# Fitting a minibinder to thioredoxin

Thioredoxin is a small redox protein that helps reduce disulfide bonds in other proteins.

Target sequence: MAHNITDAEFDAKVANAKGLALVDFWAPWCGPCRMLGPEVEKLSEEMAGKIEVFKLNIDENRQTAAKFRIMSIPTIMWFKDGKPVETVMGAVPFELLKEKTTKLLGE

The site runs from a helix carrying Pro32, Met35 and Glu39, across a loop containing Ala91, Val92 and Pro93, to a helix carrying Glu95, Leu96, Glu99 and Lys100. Facing it is a minibinder of 66 residues in three helices.

Starting binder: SREAELARGRAFAERFVDAAARDPEIRASLEANLAYYRREYGELSPSEREIYREFLRLYRERLGRQ

Structure prediction before any mutation:
């Protein structure tokens, strides 16, 4: 299950965490974000225990969105041991998310 | 299986293109995706390339002649 996170939670759950995490930067007004949501949720379910999957609403969490210079949504960003390692802009299917996640887990 | 994953990716592409036909924001996002896949084509997996080609085929068929 993908977990919503906030500016206050980001450091503990992503920046200072070990392992692989994915953050879906989104907003409710964003049509393509709504298409991406089910794909991200499927990833969180199928790869539970291997990757932490988060969602961050950029309207409500402007500090983190600004920190990573989120200029368009959806933006999907992978973090390994707290460092950004891969970015995809735009809504993409679960299969692309899975392939990228699998490559990062093998590194 | 790879076949099941490809079928799911194609179904996603169909939903995305159908939505793009009705929503300019979604169309812009689709066009950005196509540009990204084109730039990264040499590093895409065979599955990613197949999904990209399906997006492109549907885009041309339903949107590209407007």
């Amino acid at each position: 299950m993908a977990h919503n996170i906030t500016d206050a939670e980001f450091d503990a759950k992503v920046a200072n965490a070990k392992g692989l995490a994915l953050v879906d930067f989104w907003a409710p007004w964003c049509g393509p974000c709504r298409m991406l949501g089910p794909e991200v949720e499927k990833l969180s379910e199928e790869m539970a225990g291997k990757i932490e999957v988060f969602k961050l609403n950029i309207d409500e969490n402007r500090q983190t969105a600004a920190k990573f210079r989120i200029m368009s949504i959806p933006t999907i960003m992978w973090f390994k041991d707290g460092k950004p390692v891969e970015t995809v802009m735009g809504a993409v299917p679960f299969e692309l998310l899975k392939e990228k996640t699998t490559k990062l887990l093998g590194e | 299986s790879r076949e099941a994953e490809l079928a799911r990716g194609r179904a996603f592409a169909e939903r995305f293109v159908d939505a793009a036909a009705r929503d300019p924001e979604i169309r812009a996002s689709l066009e950005a995706n196509l540009a990204y896949y084109r730039r990264e084509y040499g590093e895409l997996s065979p599955s990613e390339r197949e999904i990209y080609r399906e997006f492109l085929r549907l885009y041309r068929e339903r949107l590209g002649r407007q």

Every structure and binding effect here is computed, and none is measured in the lab. Each mutant is built from, and compared with, the best design so far, called the template. All changes are in the binder.

## The central loop and its neighboring helices

Are Phe12→His and Ile26→Leu likely to reinforce the interaction?

Result: No, they are predicted to undermine it badly. In the template, Phe12 on the first helix rests against target Glu39, Ala91, Val92 and Pro93, while Ile26 on the second meets target Gly31 and Pro32. The mutant has no reliable docked model. Histidine may be too small and polar here, but either change could be responsible.

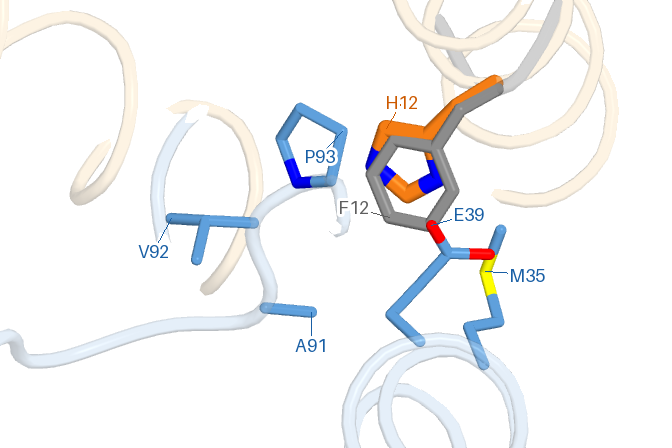
Phe12→His overlaid on the template's pose near target Glu39 and Ala91 to Pro93, with the old side chain gray, the new one orange and target residues blue. Dashes in these pictures mark polar contacts in a single prediction; a bond that most other predictions lack is treated as absent in the text.

Would a mutant with Phe12→Ile and Glu43→Gln bind better or worse, if we ordered it?

Result: Much worse, by prediction. Again the complex cannot be modelled confidently. Binder Glu43 has no stable contact to lose, so suspicion falls on isoleucine, which is hydrophobic but lacks the ring's reach.

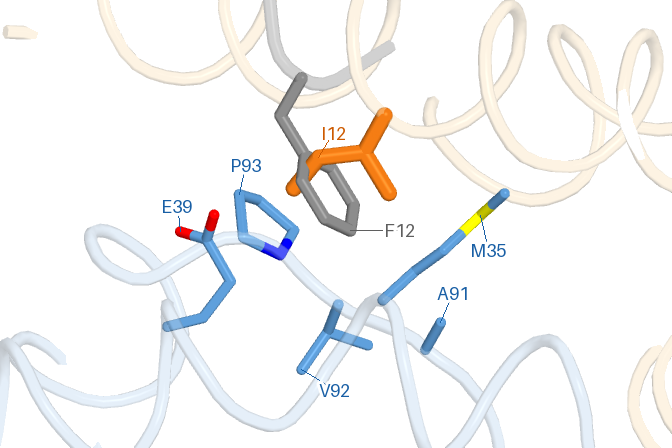
Phe12→Ile beside target Met35, Glu39 and Ala91 to Pro93.

Is Glu48→Leu a good idea or a bad one?

Result: A good one, as predicted affinity rises. On the third helix, Glu48 lies against target Leu96, close to the like charge of target Glu99. Leucine packs against both and target Glu95, probably helping by removing that repulsion. Binder Tyr36 and the Ser45 backbone gain hydrogen bonds to target Lys100 and Glu99, respectively, and binder Ile51 shifts from target Pro93 to Glu95. This mutant becomes the template.

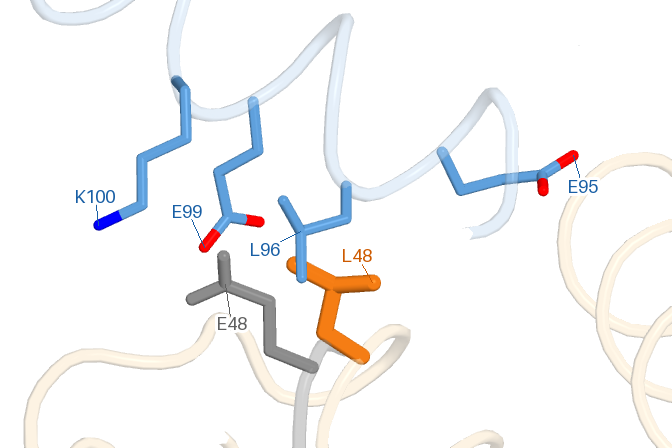
Glu48→Leu among target Glu95, Leu96, Glu99 and Lys100.

How does a mutant with Glu5→Asp and Phe12→Gly rank against the template?

Result: Far below it in predicted binding. No convincing complex emerges. Aspartate shortens a side chain that leans on target Glu95, and glycine removes the ring entirely, probably leaving a hollow and loosening the first helix.

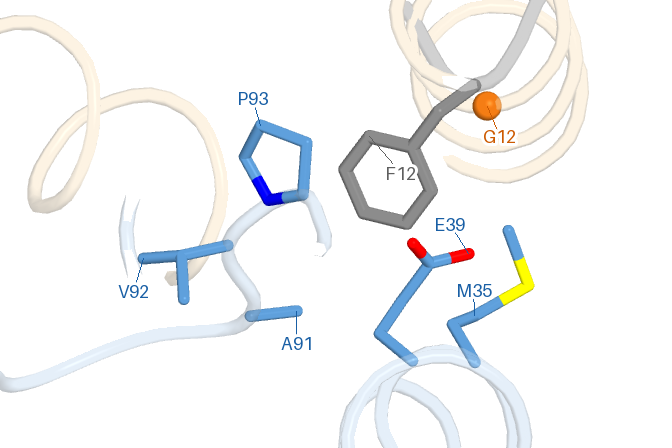
Phe12→Gly next to target Met35, Glu39 and Ala91 to Pro93.

Are Phe12→Leu, Glu43→Asn and Leu48→Ala expected to increase affinity?

Result: No, a large decrease is expected. Binder Glu43 only grazes target Glu99 and Lys103, but the other changes shrink two well-packed side chains. Lost hydrophobic surface is a plausible cause, though there is no dependable pose to confirm it.

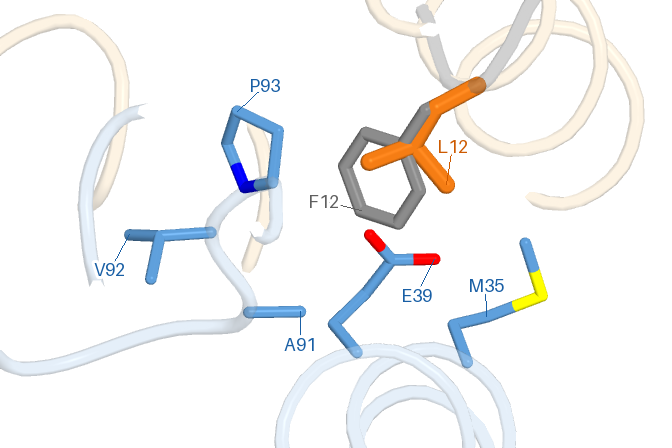
Phe12→Leu facing target Met35, Glu39 and Ala91 to Pro93.

## The second helix and the strand beside the loop

Up, down or flat: where do Phe16→Met, Asn33→Gln and Tyr36→Ile take binding?

Result: Sharply up, in the prediction. Met16 keeps the old contacts with target Met35 and Ala91. Gln33 retains the hydrogen bond to the target's Ala91 backbone and adds packing on Val92. Ile36 only brushes target Val88 and Met89, giving up tyrosine's packing on Val88 and Leu96 and its hydrogen bond to Lys100.

Binder Glu40 now forms a salt bridge with that lysine, despite nearing target Glu86, while binder Phe12 leaves target Ala91. The new bridge may contribute, but no single change can take the credit. All three enter the template.

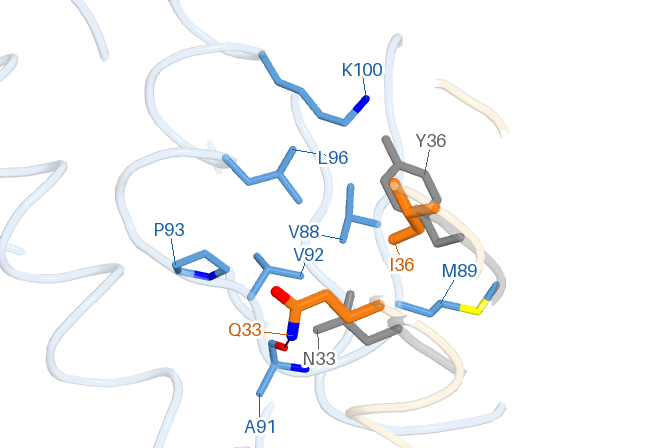
Tyr36→Ile and Asn33→Gln near target Val88, Val92, Leu96 and Lys100.

Is the interaction likely to be strengthened by Gln33→Leu and Leu48→Ile?

Result: Yes, it is likely strengthened. Leu33 gives up the backbone hydrogen bond but covers target Pro93 as well as Val92, a nonpolar pair that plausibly suits it. Ile48 keeps target Glu95 and Glu99 but loses Leu96, and binder Met16 slips off target Ala91. Both changes carry forward, their separate effects unknown.

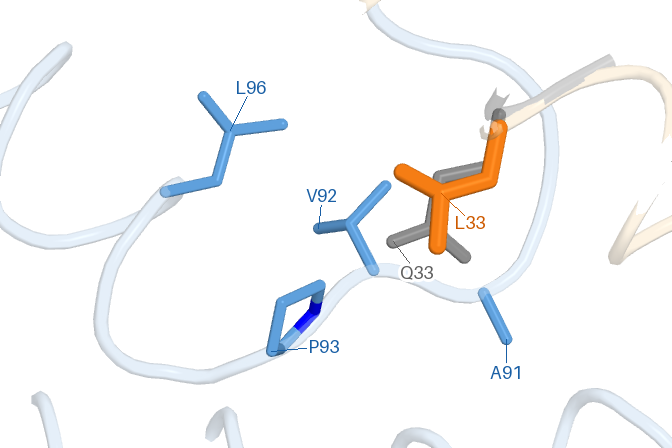
Gln33→Leu against target Ala91, Val92, Pro93 and Leu96.

Should we expect better or worse binding from Gly9→His with Leu33→Trp?

Result: Far worse, according to the model. His9 packs on target Pro93 and Glu95 and hydrogen bonds to the latter, which glycine hardly reaches. Trp33 keeps target Val92 and Pro93, and binder Met16 and Ala19 pick up target Ala91 and Met35. These gains do not explain the drop, though two bulkier side chains may strain the fit.

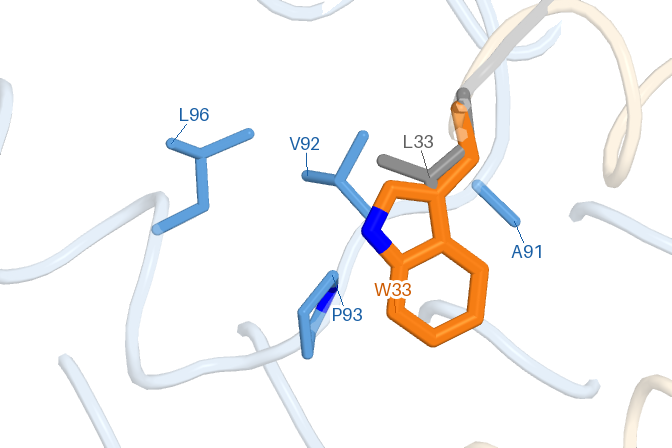
Leu33→Trp alongside target Ala91, Val92, Pro93 and Leu96.

## The first helix and the charged rim

What about Gly9→Arg, Phe12→His and Glu40→Trp: good idea or bad?

Result: Bad, with a steep predicted drop. The mutant finds no trustworthy pose. It adds bulk at binder position 9, replaces the phenyl ring and removes the charge that pairs with target Lys100. Any of these could hurt.

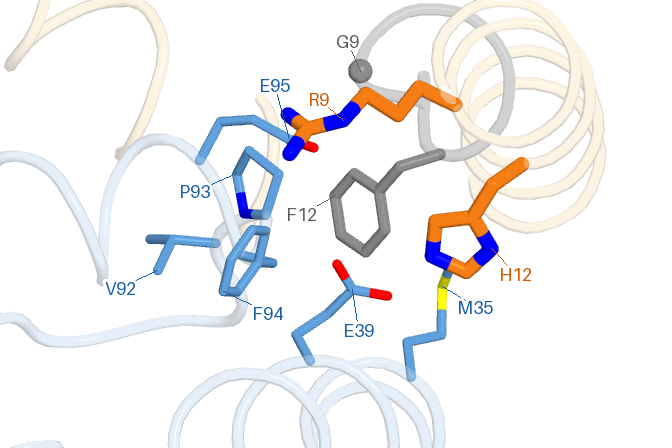
Phe12→His and Gly9→Arg overlaid on the template's pose near target Glu39, Val92, Pro93 and Glu95.

Where does Phe12→Tyr with Tyr37→Phe rank?

Result: About level with the template in predicted binding. Tyr12 keeps target Glu39, Val92 and Pro93, adds Met35 and hydrogen bonds to the Ala91 backbone. Phe37 settles on target Pro93, which tyrosine only skims, but binder Arg15 loses its salt bridge to target Glu39. Gains and losses may cancel, and keeping a six-membered ring at position 12 appears tolerated. The template stays.

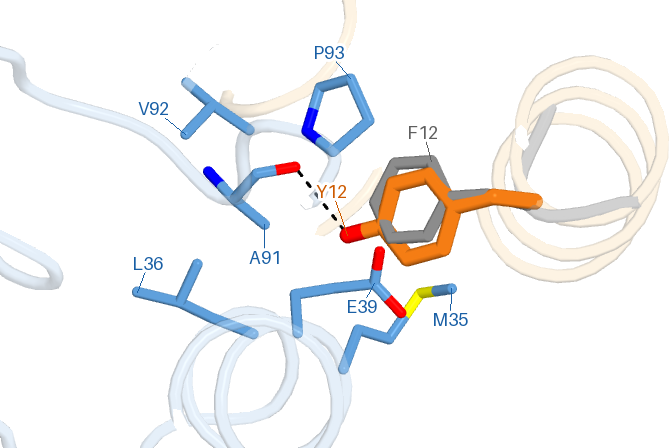
Phe12→Tyr with target Met35, Glu39 and Ala91 to Pro93.

Should Glu5→Gln and Glu43→Lys raise affinity?

Result: No, little change is expected. Gln5 rests on target Glu95 as glutamate does. Lys43 loses a backbone hydrogen bond to target Lys103 and makes only glancing contact with it and Glu99. Neither binder charge seems essential, and the template is unchanged.

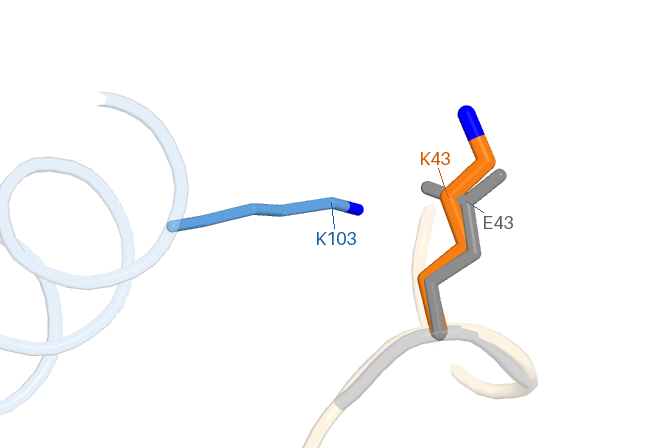
Glu43→Lys near target Lys103.

Does Glu40→Lys send binding up, down or nowhere?

Result: Far down, as computed. The salt bridge to target Lys100 disappears, and the two lysines scarcely meet. Escaping the like charge of target Glu86 and restoring binder Met16's contact with target Ala91 do not compensate. As a lone change, this is good evidence that the acid matters.

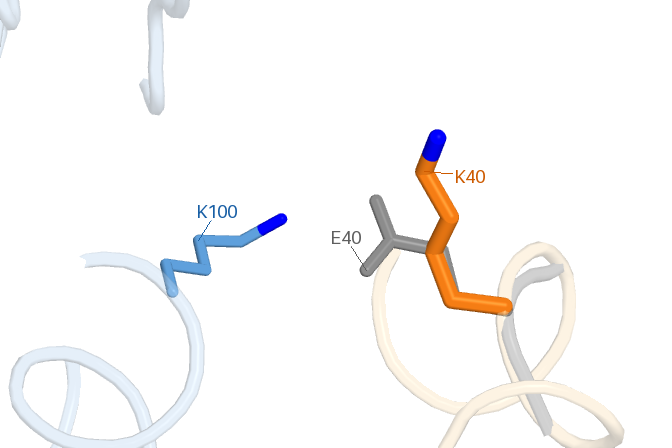
Glu40→Lys opposite target Lys100.

## Along the Pro32 to Glu39 helix and its surroundings

Are Arg8→Trp, Met16→Glu and Ser29→Met likely to reinforce binding?

Result: No, they are likely to weaken it greatly. No credible complex is found. Removing Arg8 might ease repulsion from target Lys42, but Glu16 would put a charge against target Met35. Met29 also discards the hydroxyl of a serine that touches target Pro32 and hydrogen bonds to the Ala91 backbone. The causes cannot be separated.

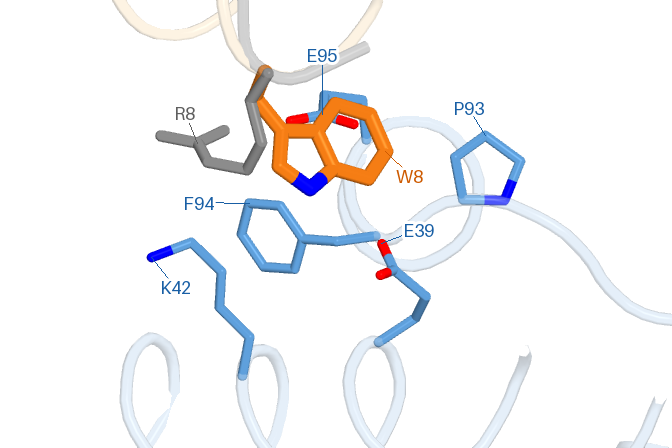
Arg8→Trp overlaid on the template's pose near target Glu39, Lys42 and Glu95.

If we order Glu5→Asp, Met16→Leu and Glu40→Asn together, is binding better or worse?

Result: Much worse, the model predicts. Leu16 still meets target Met35, and Asp5 still meets target Glu95, though their like charges are now close. Asn40 has no lasting contact. Losing the bridge to target Lys100 is a likely contributor, consistent with the lysine mutant.

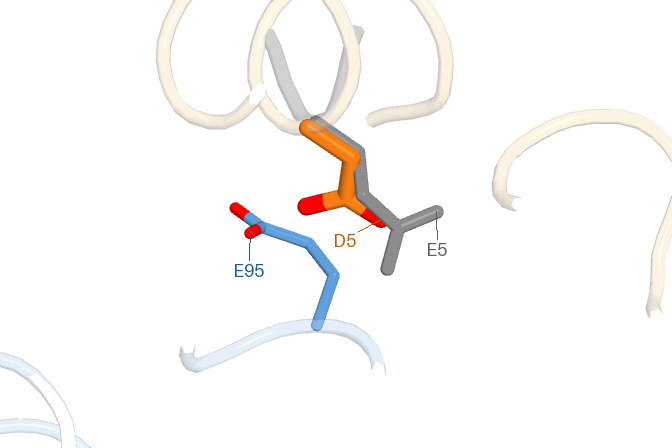
Glu5→Asp beside target Glu95.

Is Phe12→Leu with Leu33→Met a good idea for binding?

Result: No, predicted binding falls steeply. Met33 preserves the packing on target Val92 and Pro93, but Leu12 loses Val92, and binder Arg15 loses its bridge to target Glu39. New contacts from binder Met16 and Tyr37 to target Ala91 and Pro93 fail to rescue it. The missing ring is again the main suspect.

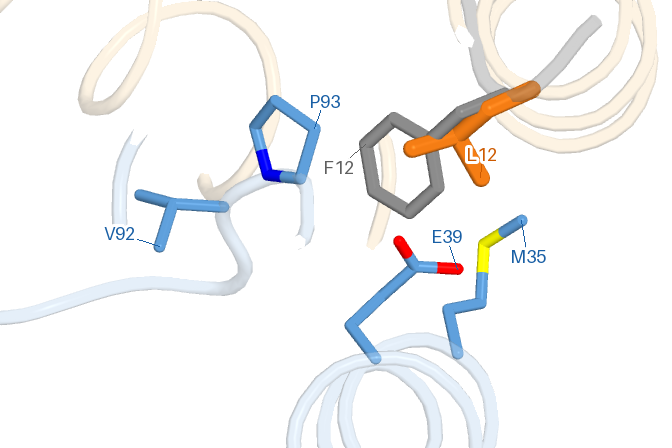
Phe12→Leu near target Met35, Glu39, Val92 and Pro93.

How does Ser29→Leu rank against the template?

Result: Far below it in computed binding. Leucine still touches target Pro32 but cannot make serine's hydrogen bond to the Ala91 backbone, and binder Ile26 loses target Gly31. This spot seems to need a small polar side chain.

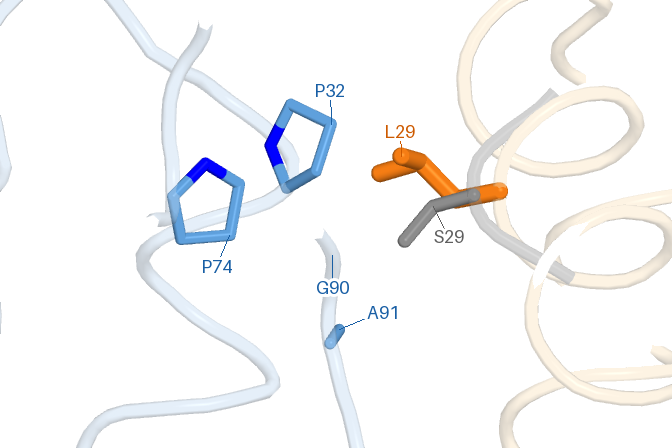
Ser29→Leu among target Pro32, Pro74, Gly90 and Ala91.

## The whole interface

The best design is the template formed by Gln33→Leu and Leu48→Ile. Relative to the start, it carries Phe16→Met, Asn33→Leu, Tyr36→Ile and Glu48→Ile. Its interface is confidently modelled, and its predicted binding is far better.

Final binder: SREAELARGRAFAERMVDAAARDPEIRASLEALLAIYRREYGELSPSIREIYREFLRLYRERLGRQ

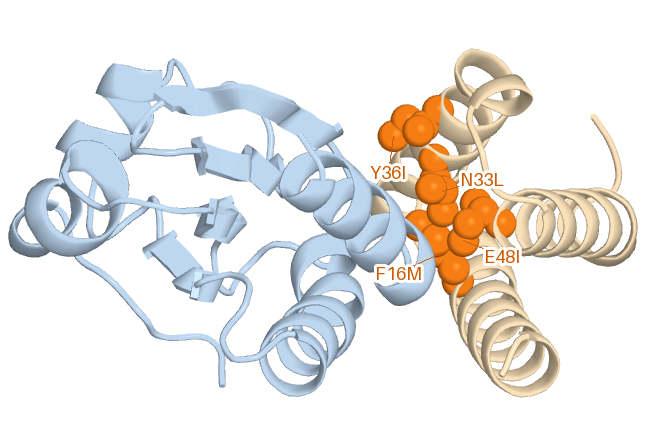
The final complex, with thioredoxin pale blue, the binder pale orange and side chains that differ from the start as orange spheres.

The predictions favor a hydrophobic cover over target Val92 and Pro93, with phenylalanine or tyrosine at binder position 12 and leucine at 33. Every mutant with a smaller residue at 12 fares far worse, although each carries other changes too.

Single changes give the clearest guidance. Binder position 29 favors serine, which bonds to the target's Ala91 backbone. Position 40 favors glutamate opposite target Lys100, and position 48 favors a branched hydrophobic side chain over an acid beside target Glu99.

Methionine at binder position 16, against target Met35, and isoleucine at 36 are supported only as part of a group. The predictions argue against reversing the charge at 40, enlarging 29 and, less certainly, adding bulk at 9 or 33.